Side-chain preferences of an antibody Fv against a DUF4160 protein

An aspartate on a helix of the target, a bacterial DUF4160 domain-containing protein, marks the site considered here: in the starting model, both chains of an antibody Fv form salt bridges with it. Every structure and effect described below is a computed prediction, and none rests on a binding measurement.

Target sequence: MSPTVLRLGAYRFFFYSREESKPHVHVEEGNNTAKFWIEPVELAESHGFTTRKLHKIEQLVEDNVDLILKEWRGFHA

Starting Fv: VH: EVQLVQSGAEVKKPGSSVKVSCKASGGLDFSYSISWVRQAPGQGLEWMGGINLALDMANYAQKFQGRVTITADESTSTAYMELSSLRSEDTAVYYCARRRFPYTKAEVSWGQGTLVTVSS VL: NFMLTQPHSVSESPGKTVTISCTRSSGDIDSYSVYWYQQRPGSAPTTVIYRYDKRASGVPDRFSGSIDSSSNSASLTISGLKTEDEADYYCQSKDTNPPYEVFGGGTKLTVL

Co-folded model of the target and the binder:
Amino acid sequence: MSPTVLRLGAYRFFFYSREESKPHVHVEEGNNTAKFWIEPVELAESHGFTTRKLHKIEQLVEDNVDLILKEWRGFHA
Amino acid sequence: EVQLVQSGAEVKKPGSSVKVSCKASGGLDFSYSISWVRQAPGQGLEWMGGINLALDMANYAQKFQGRVTITADESTSTAYMELSSLRSEDTAVYYCARRRFPYTKAEVSWGQGTLVTVSS
Amino acid sequence: NFMLTQPHSVSESPGKTVTISCTRSSGDIDSYSVYWYQQRPGSAPTTVIYRYDKRASGVPDRFSGSIDSSSNSASLTISGLKTEDEADYYCQSKDTNPPYEVFGGGTKLTVL
């Protein structure tokens, strides 16, 4: 189960089912995937994305960090 | 001191279009977003739309959907707002505003404003 | 699709404290950043507060921002009021799906 947190352009931001790790968000674009920590925002893992796209995605995560954290806490409550 | 410098005042006839420019002295790339905000005489601030350069996507307030086009040119560090089918109620000062990423330093810089007067 | 409601005007004496409210009609106030802008007559707005409670560069520490999730509102508090604080103040927030920004109606602050 991979509930979507938000969609921004071609990017889908989502959580995997309940994990006990620190706050993070997954992102996909087609077959490309990445994982970002939220506190602070930083790249954890990546597959397929270029460095330039990863920088853009990081900024999108930063811009929406309050929403993502709130949804994370609700998802893991 | 980052400066957003907008194009000069314009006087337009009803039914025409106006295109306002906004040049960002500190640059304009995927680290920024630009919003366009207008203020009619004696009125408050009204969001018209904006462009997110990371997504290369523009979004518009419903009131302006179909009449407004927002674009940006990274090579000249300039954003544009074009409003078509002008009416007298479009008389306002038009502002651009730039927000810088990352979020922890997301101060907003404002342009000086561009007066657009629509009269016959 | 949401509105931000501010009082039309507030007034208070020099040296006192004023609080300007900003209530969000739908969606949670704590899910999206709130900004506060100051606008003096004839001038472009300037940023006072970003991301709920962070002061912009050069803004005195007597300006502070806060939110209250139970009333779904944000507040700008100005302590030690000075006559130079007399201006219009606007709150701003956003939504994400699709991206959309809203300004409050603005509050005229008078320092008497």
């Amino acid at each position: 189960m991979s509930p979507t947190v938000l969609r921004l352009g071609a990017y889908r931001f989502f959580f995997y089912s309940r994990e006990e790790s620190k706050p993070h968000v997954h992102v996909e674009e087609g077959n490309n995937t990445a994982k970002f920590w939220i506190e602070p925002v930083e790249l954890a893992e990546s597959h397929g994305f270029t460095t330039r796209k990863l920088h853009k995605i990081e900024q999108l995560v930063e811009d929406n960090v309050d929403l993502i954290l709130k949804e994370w806490r609700g998802f893991h409550a | 001191e980052v400066q957003l410098v907008q194009s000069g005042a314009e006087v337009k006839k009803p039914g025409s279009s106006v295109k306002v420019s906004c040049k960002a002295s500190g640059g304009l790339d995927f680290s920024y977003s630009i919003s366009w905000v207008r203020q009619a005489p004696g009125q408050g601030l009204e969001w018209m739309g904006g462009i997110n350069l990371a997504l290369d996507m523009a979004n518009y307030a419903q009131k302006f959907q179909g009449r407004v086009t927002i674009t940006a040119d990274e090579s000249t560090s300039t954003a544009y707002m074009e409003l078509s089918s002008l009416r007298s109620e479009d008389t306002a000062v038009y502002y651009c505003a730039r927000r810088r990423f990352p979020y922890t330093k997301a101060e907003v810089s404002w342009g000086q404003g561009t007066l657009v007067t629509v009269s016959s | 699709n949401f509105m931000l409601t501010q009082p039309h005007s507030v007034s208070e004496s020099p040296g006192k404290t004023v609080t300007i409210s900003c209530t969000r009609s739908s969606g949670d106030i704590d899910s999206y950043s709130v900004y506060w802008y100051q606008q003096r007559p004839g001038s472009a707005p300037t940023t006072v507060i970003y991301r709920y409670d962070k002061r912009a560069s050069g803004v005195p520490d007597r300006f502070s921002g806060s939110i209250d999730s139970s009333s779904n509102s944000a507040s700008l508090t100005i302590s030690g009021l000075k006559t130079e604080d007399e201006a219009d103040y606007y709150c701003q927030s956003k939504d994400t799906n699709p991206p959309y920004e809203v300004f409050g109606g603005g509050t005229k602050l008078t320092v008497l």

Residues are numbered sequentially along each chain, not by an antibody convention. The aspartate, target Asp63, pairs with heavy-chain Arg99 and light-chain Lys94. CDR-H1 and CDR-H2 cover target Lys56, Gln59 and Leu60 and the nearby strand residues Leu8 and Tyr11. CDR-H3 lies along the helix, and the light chain meets target Asp66, Leu67 and Lys70. Each step mutates the best design so far, called the reference, and is compared with it.

The first step changes light-chain Tyr52 to Thr in CDR-L2, where the tyrosine only grazes target Asp66. The mutation is predicted to be deleterious. The variant cannot be placed reliably on the target, and so faint an original contact does not explain the loss.

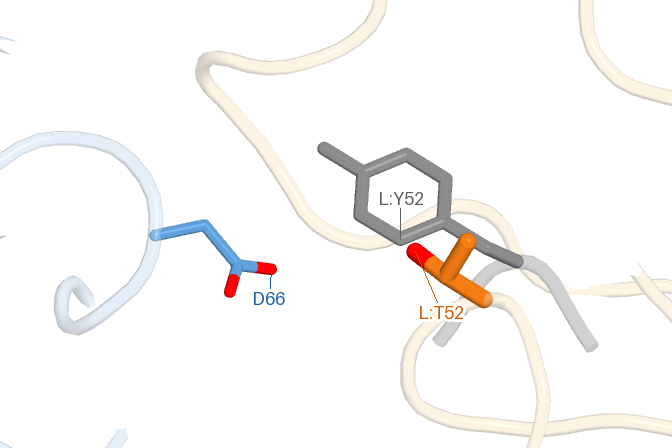
Light-chain Tyr52 to Thr near target Asp66, with the old side chain gray, the new one orange and the target blue. The close-ups each come from a single predicted structure, whose polar contacts are dashed; the text goes by what most predictions agree on, which may be fewer bonds.

The next step combines light-chain Asp30 to Gly and Ser31 to Ala in CDR-L1. The aspartate forms a salt bridge with target Lys70, while the serine hydrogen-bonds to that lysine and, backbone to backbone, to target Leu67. Predicted binding is essentially unchanged, and the reference stays. Glycine gives up the salt bridge, whereas alanine keeps the backbone bond and rests against both target residues, so a loss and a gain may cancel.

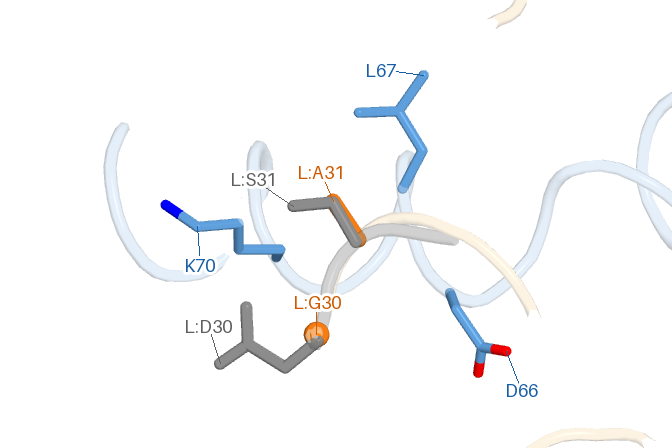
Light-chain Asp30 to Gly and Ser31 to Ala, with target Asp66, Leu67 and Lys70.

Heavy-chain Asn52 to Gln lengthens a CDR-H2 residue in marginal contact with target Leu60. The change is predicted to be neutral and is not kept. Glutamine reaches target Asp63 with a hydrogen bond, which perhaps only repays the cost of displacing water.

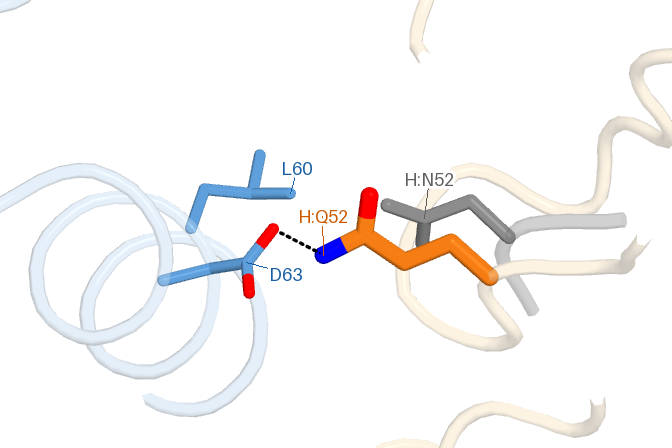
Heavy-chain Asn52 to Gln, with target Leu60 and Asp63.

Light-chain Ser31 to Tyr replaces the serine bonded to target Leu67 and Lys70. The modelled interface deteriorates, and no dependable binding geometry emerges. A rigid ring may be hard to accommodate where the two backbones meet.

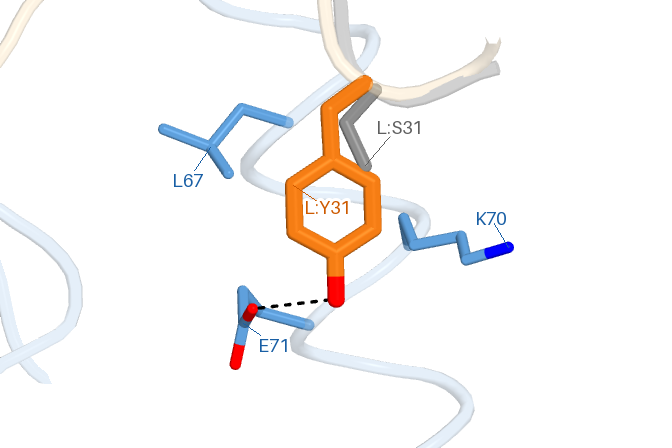
Light-chain Ser31 to Tyr, with target Leu67, Lys70 and Glu71.

In CDR-H3, heavy-chain Thr104 to Ala alters a residue that just brushes target Glu62. The predicted effect is negative, and the placement of the Fv becomes uncertain. The contacts offer no explanation, although the threonine might support the shape of the loop.

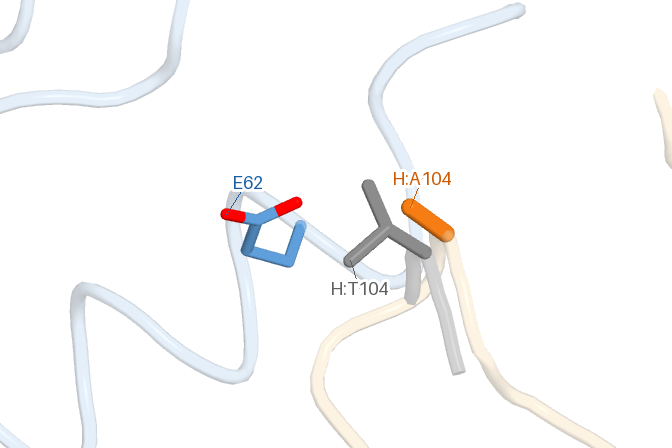
Heavy-chain Thr104 to Ala, with target Glu62.

Light-chain Tyr32 to Thr exchanges a CDR-L1 ring that lies against target Leu67. This step is predicted to be neutral, leaving the reference in place. Threonine makes no lasting target contact, and heavy-chain Tyr103 loses its packing with target Glu62, which suggests that both contacts are dispensable here.

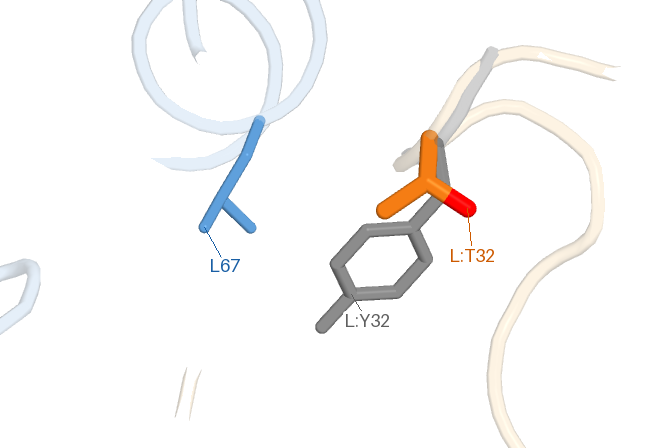
Light-chain Tyr32 to Thr, with target Leu67.

Light-chain Ser31 to Ala is next made alone, again at the serine bonded to target Leu67 and Lys70. It is computed to be favorable, and the variant becomes the reference. Alanine retains the backbone bond and packs against the leucine, although heavy-chain Tyr103 loses contact with target Val65. A methyl group probably suits the leucine better than a hydroxyl does. The neutral result of the earlier pair now implies that light-chain Asp30 is worth keeping.

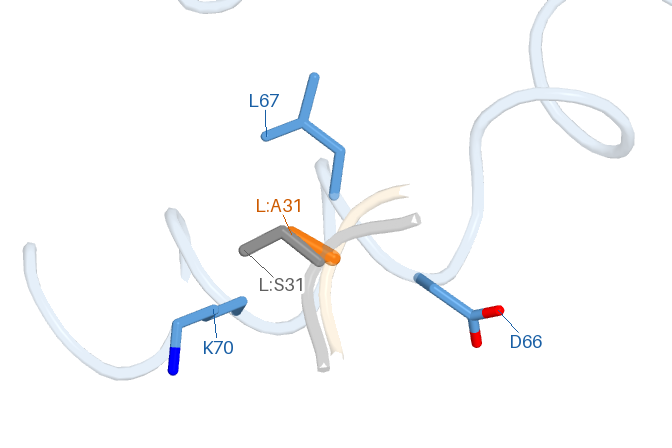
Light-chain Ser31 to Ala, with target Asp66, Leu67 and Lys70.

Heavy-chain Phe30 to Asp is then paired with light-chain Ala31 to Gly. The CDR-H1 phenylalanine lies across target Arg52, His55, Lys56 and Gln59, and the alanine against target Leu67. Predicted binding is sharply reduced, with no trustworthy model of the complex. Both mutations remove nonpolar surface, a plausible cause, but their shares cannot be separated.

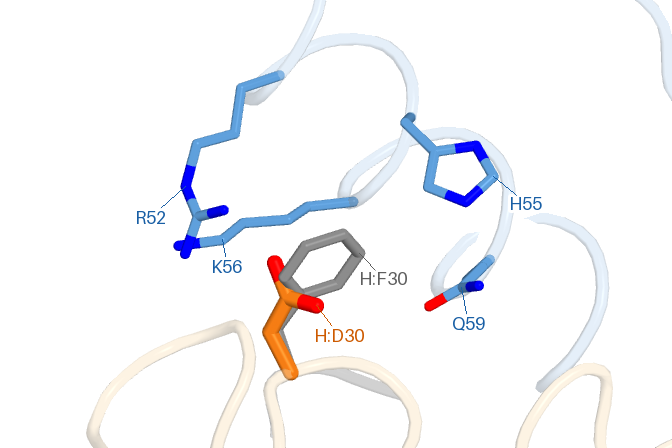
Heavy-chain Phe30 to Asp, with the variant laid onto the earlier pose beside target Arg52, His55, Lys56 and Gln59.

Another step joins heavy-chain Met57 to Asn with light-chain Lys94 to Asn. The CDR-H2 methionine skims target Gly9, and the CDR-L3 lysine forms a salt bridge with target Asp63. The pair is computed to be unfavorable. The heavy-chain asparagine still skims the glycine, but the light-chain one has no stable partner, and heavy-chain Phe101 loses its packing with target Gln59. The broken salt bridge is the likeliest cause, though it is not tested alone.

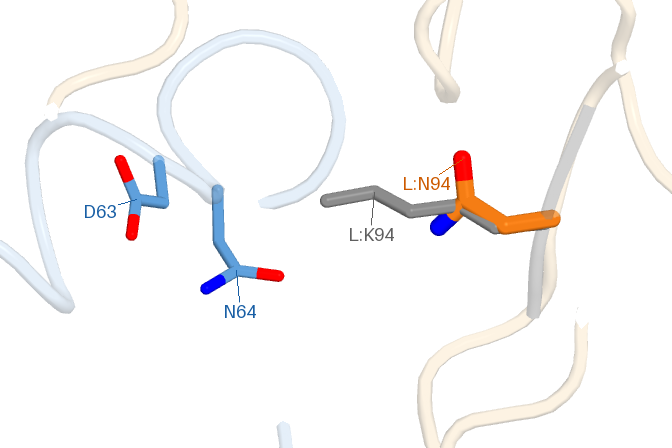
Light-chain Lys94 to Asn, with target Asp63 and Asn64.

Heavy-chain Phe101 to Leu changes a CDR-H3 residue that rests on target Gln59 and Asp63. Predicted binding is about the same, and the reference is retained. Leucine touches both only lightly, so the ring's packing seems to contribute little.

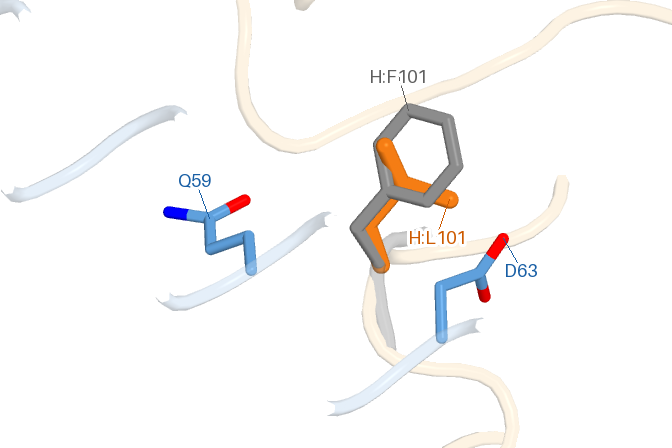
Heavy-chain Phe101 to Leu, with target Gln59 and Asp63.

Heavy-chain Asn52 to Gln returns alongside heavy-chain Pro102 to Ser. The asparagine scarcely reaches target Leu60, while the CDR-H3 proline sits against target Glu62. The modelled interface improves, and both mutations are carried forward. Glutamine and serine make only slight contact with target Asp63 and Glu62, respectively, but their surroundings shift. Heavy-chain Phe101 trades its packing for a backbone hydrogen bond to target Gln59, from which heavy-chain Phe30 withdraws. Heavy-chain Ala54 gains target Lys56, and heavy-chain Tyr103 gains target Glu39. Removing proline may let the loop resettle, but serine is not tested alone, so the credit belongs to the pair.

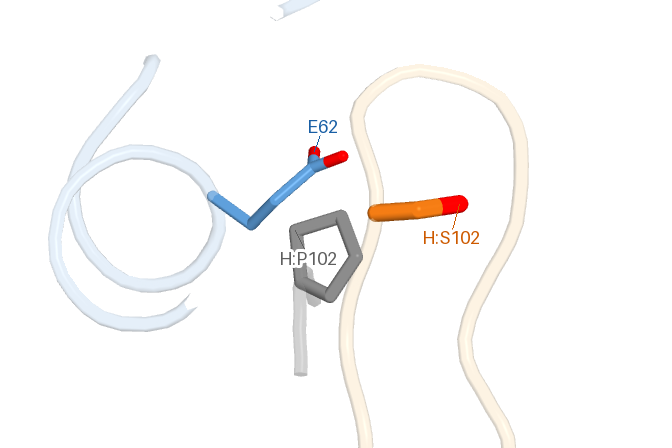
Heavy-chain Pro102 to Ser beside target Glu62, with the old binder laid onto the new pose.

Heavy-chain Ser31 to Tyr and Ala54 to Gln follow together. The CDR-H1 serine contacts target Gln59, and the CDR-H2 alanine contacts target Lys56 and Leu60. The predicted effect is negative. Tyrosine merely grazes target His55 and Gln59, while glutamine lies against target Gln59 and Leu60 and hydrogen-bonds to Asp63. Either larger side chain may disturb the close approach to the helix, despite the added bond.

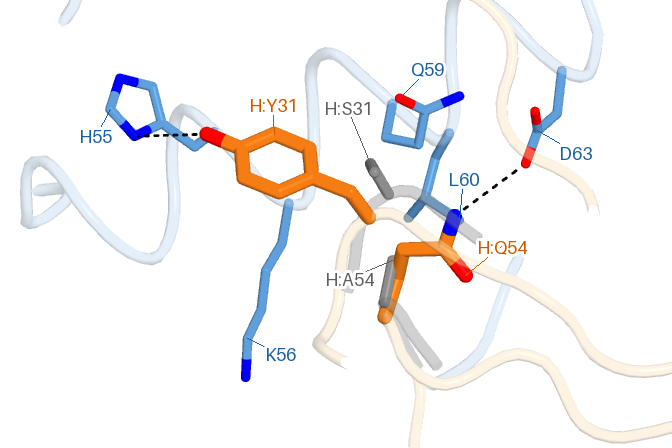
Heavy-chain Ser31 to Tyr and Ala54 to Gln, with target His55, Lys56, Gln59, Leu60 and Asp63.

Heavy-chain Phe101 to Leu is repeated in the current reference, where the phenylalanine offers a backbone hydrogen bond to target Gln59. It is predicted to be strongly beneficial and gives a new reference. Leucine packs against target Gln59 and Asp63 and bonds backbone to backbone with the latter. Heavy-chain Arg99 regains its salt bridge to that aspartate, and heavy-chain Tyr103 moves from target Glu39 and Pro40 to Glu62 and Val65. Since the same mutation is neutral earlier, its benefit appears to depend on heavy-chain Gln52, Ser102 or both, perhaps because a freer loop can seat the leucine.

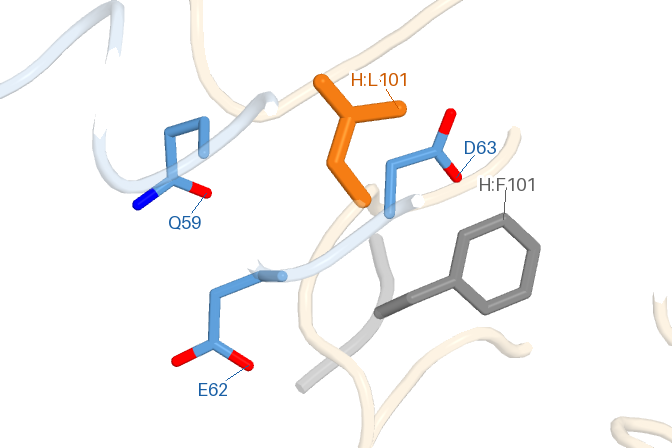
Heavy-chain Phe101 to Leu, with target Gln59, Glu62 and Asp63.

Heavy-chain Tyr103 to Arg replaces a CDR-H3 residue that covers target Glu62, Val65 and Asp66, with a hydrogen bond to Asp66 and a backbone bond to Glu62. Predicted binding is reduced. Arginine still contacts the glutamate and valine but loses both bonds, and a salt bridge gained between light-chain Arg51 and target Asp66 does not compensate. The fit of tyrosine apparently matters more here than complementary charge.

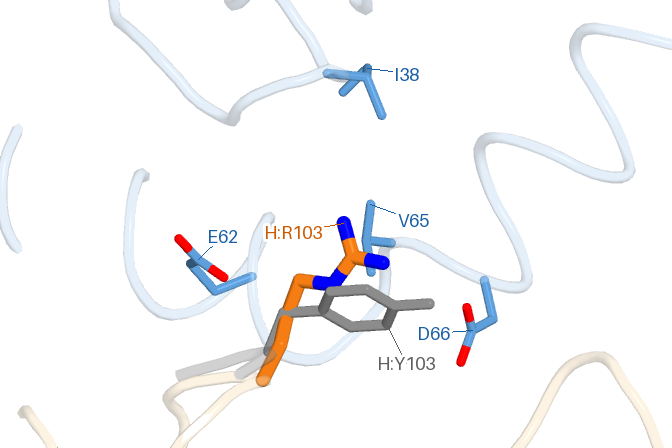
Heavy-chain Tyr103 to Arg, with target Ile38, Glu62, Val65 and Asp66.

Light-chain Tyr52 to Trp alters a tyrosine that by now both packs against and hydrogen-bonds to target Asp66. The mutation is computed to be unfavorable. Tryptophan preserves the packing without the bond. Together with the threonine result, this suggests a preference for a hydroxyl held at the reach of tyrosine.

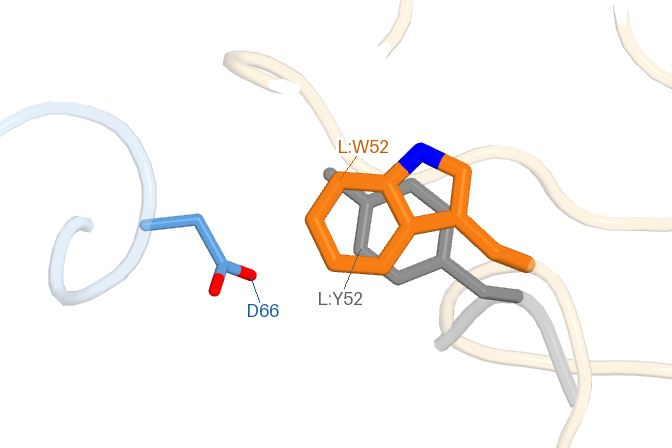
Light-chain Tyr52 to Trp, with target Asp66.

Heavy-chain Gln52 to Trp is combined with light-chain Ala31 to Met. The glutamine lightly touches target Leu60 and Asp63, and the alanine has its packing and backbone bond with target Leu67. Predicted binding is effectively unchanged, and neither is kept. Tryptophan remains peripheral, while methionine preserves the alanine's contacts and extends to target Lys70 and Glu71. Light-chain Asp28 loses its packing with that lysine, so contacts may simply be exchanged.

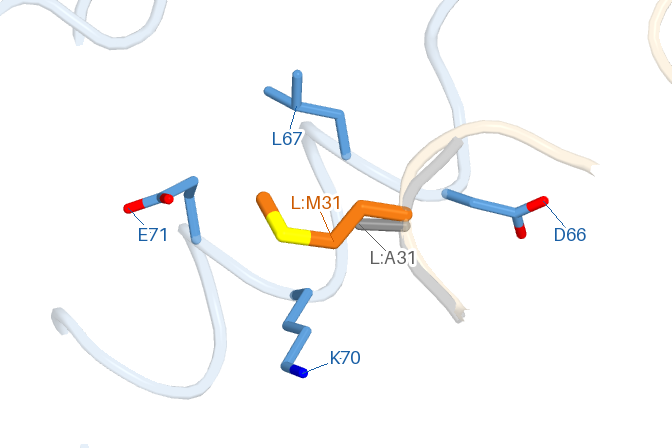
Light-chain Ala31 to Met, with target Asp66, Leu67, Lys70 and Glu71.

The best design overall carries light-chain Ser31 to Ala and heavy-chain Asn52 to Gln, Phe101 to Leu and Pro102 to Ser. Its predicted binding is greatly improved over the start, and its interface is modelled with confidence.

Final Fv: VH: EVQLVQSGAEVKKPGSSVKVSCKASGGLDFSYSISWVRQAPGQGLEWMGGIQLALDMANYAQKFQGRVTITADESTSTAYMELSSLRSEDTAVYYCARRRLSYTKAEVSWGQGTLVTVSS VL: NFMLTQPHSVSESPGKTVTISCTRSSGDIDAYSVYWYQQRPGSAPTTVIYRYDKRASGVPDRFSGSIDSSSNSASLTISGLKTEDEADYYCQSKDTNPPYEVFGGGTKLTVL

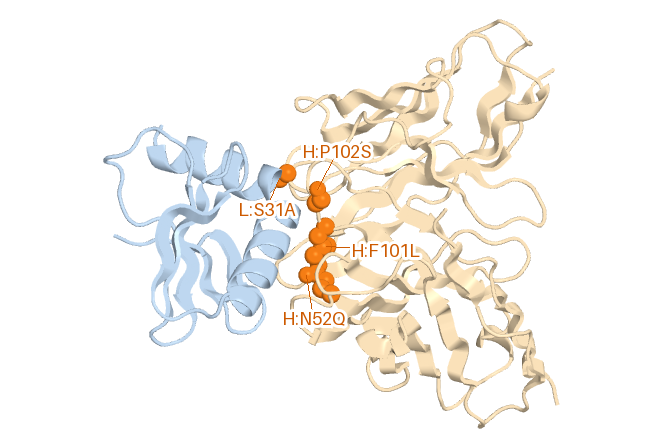
The final complex, with the target pale blue, the binder pale orange and side chains that differ from the start as orange spheres.

The predictions favor a binder that surrounds target Asp63 with positive charge, from heavy-chain Arg99 and light-chain Lys94, and seats heavy-chain Leu101 against it in the company of heavy-chain Gln52 and Ser102. Target Asp66 is best served by hydrogen-bonding tyrosines, heavy-chain Tyr103 and light-chain Tyr52. Target Leu67 suits the nonpolar light-chain Ala31 and its backbone bond, while target Lys70 pairs with light-chain Asp28 and Asp30. Heavy-chain Phe30, Ala54 and Leu55 supply nonpolar cover for target Lys56, Leu60, Leu8 and Tyr11, although none is tested singly.

The predictions disfavor replacing either tyrosine at target Asp66, placing tyrosine at light-chain position 31 or trimming heavy-chain Thr104 to alanine. Paired mutations also caution against stripping nonpolar contacts, removing charge beside target Asp63 and enlarging heavy-chain Ser31 and Ala54 together. An extra hydrogen bond does not by itself improve predicted binding, and a neutral mutation can merit another test once its neighbors change.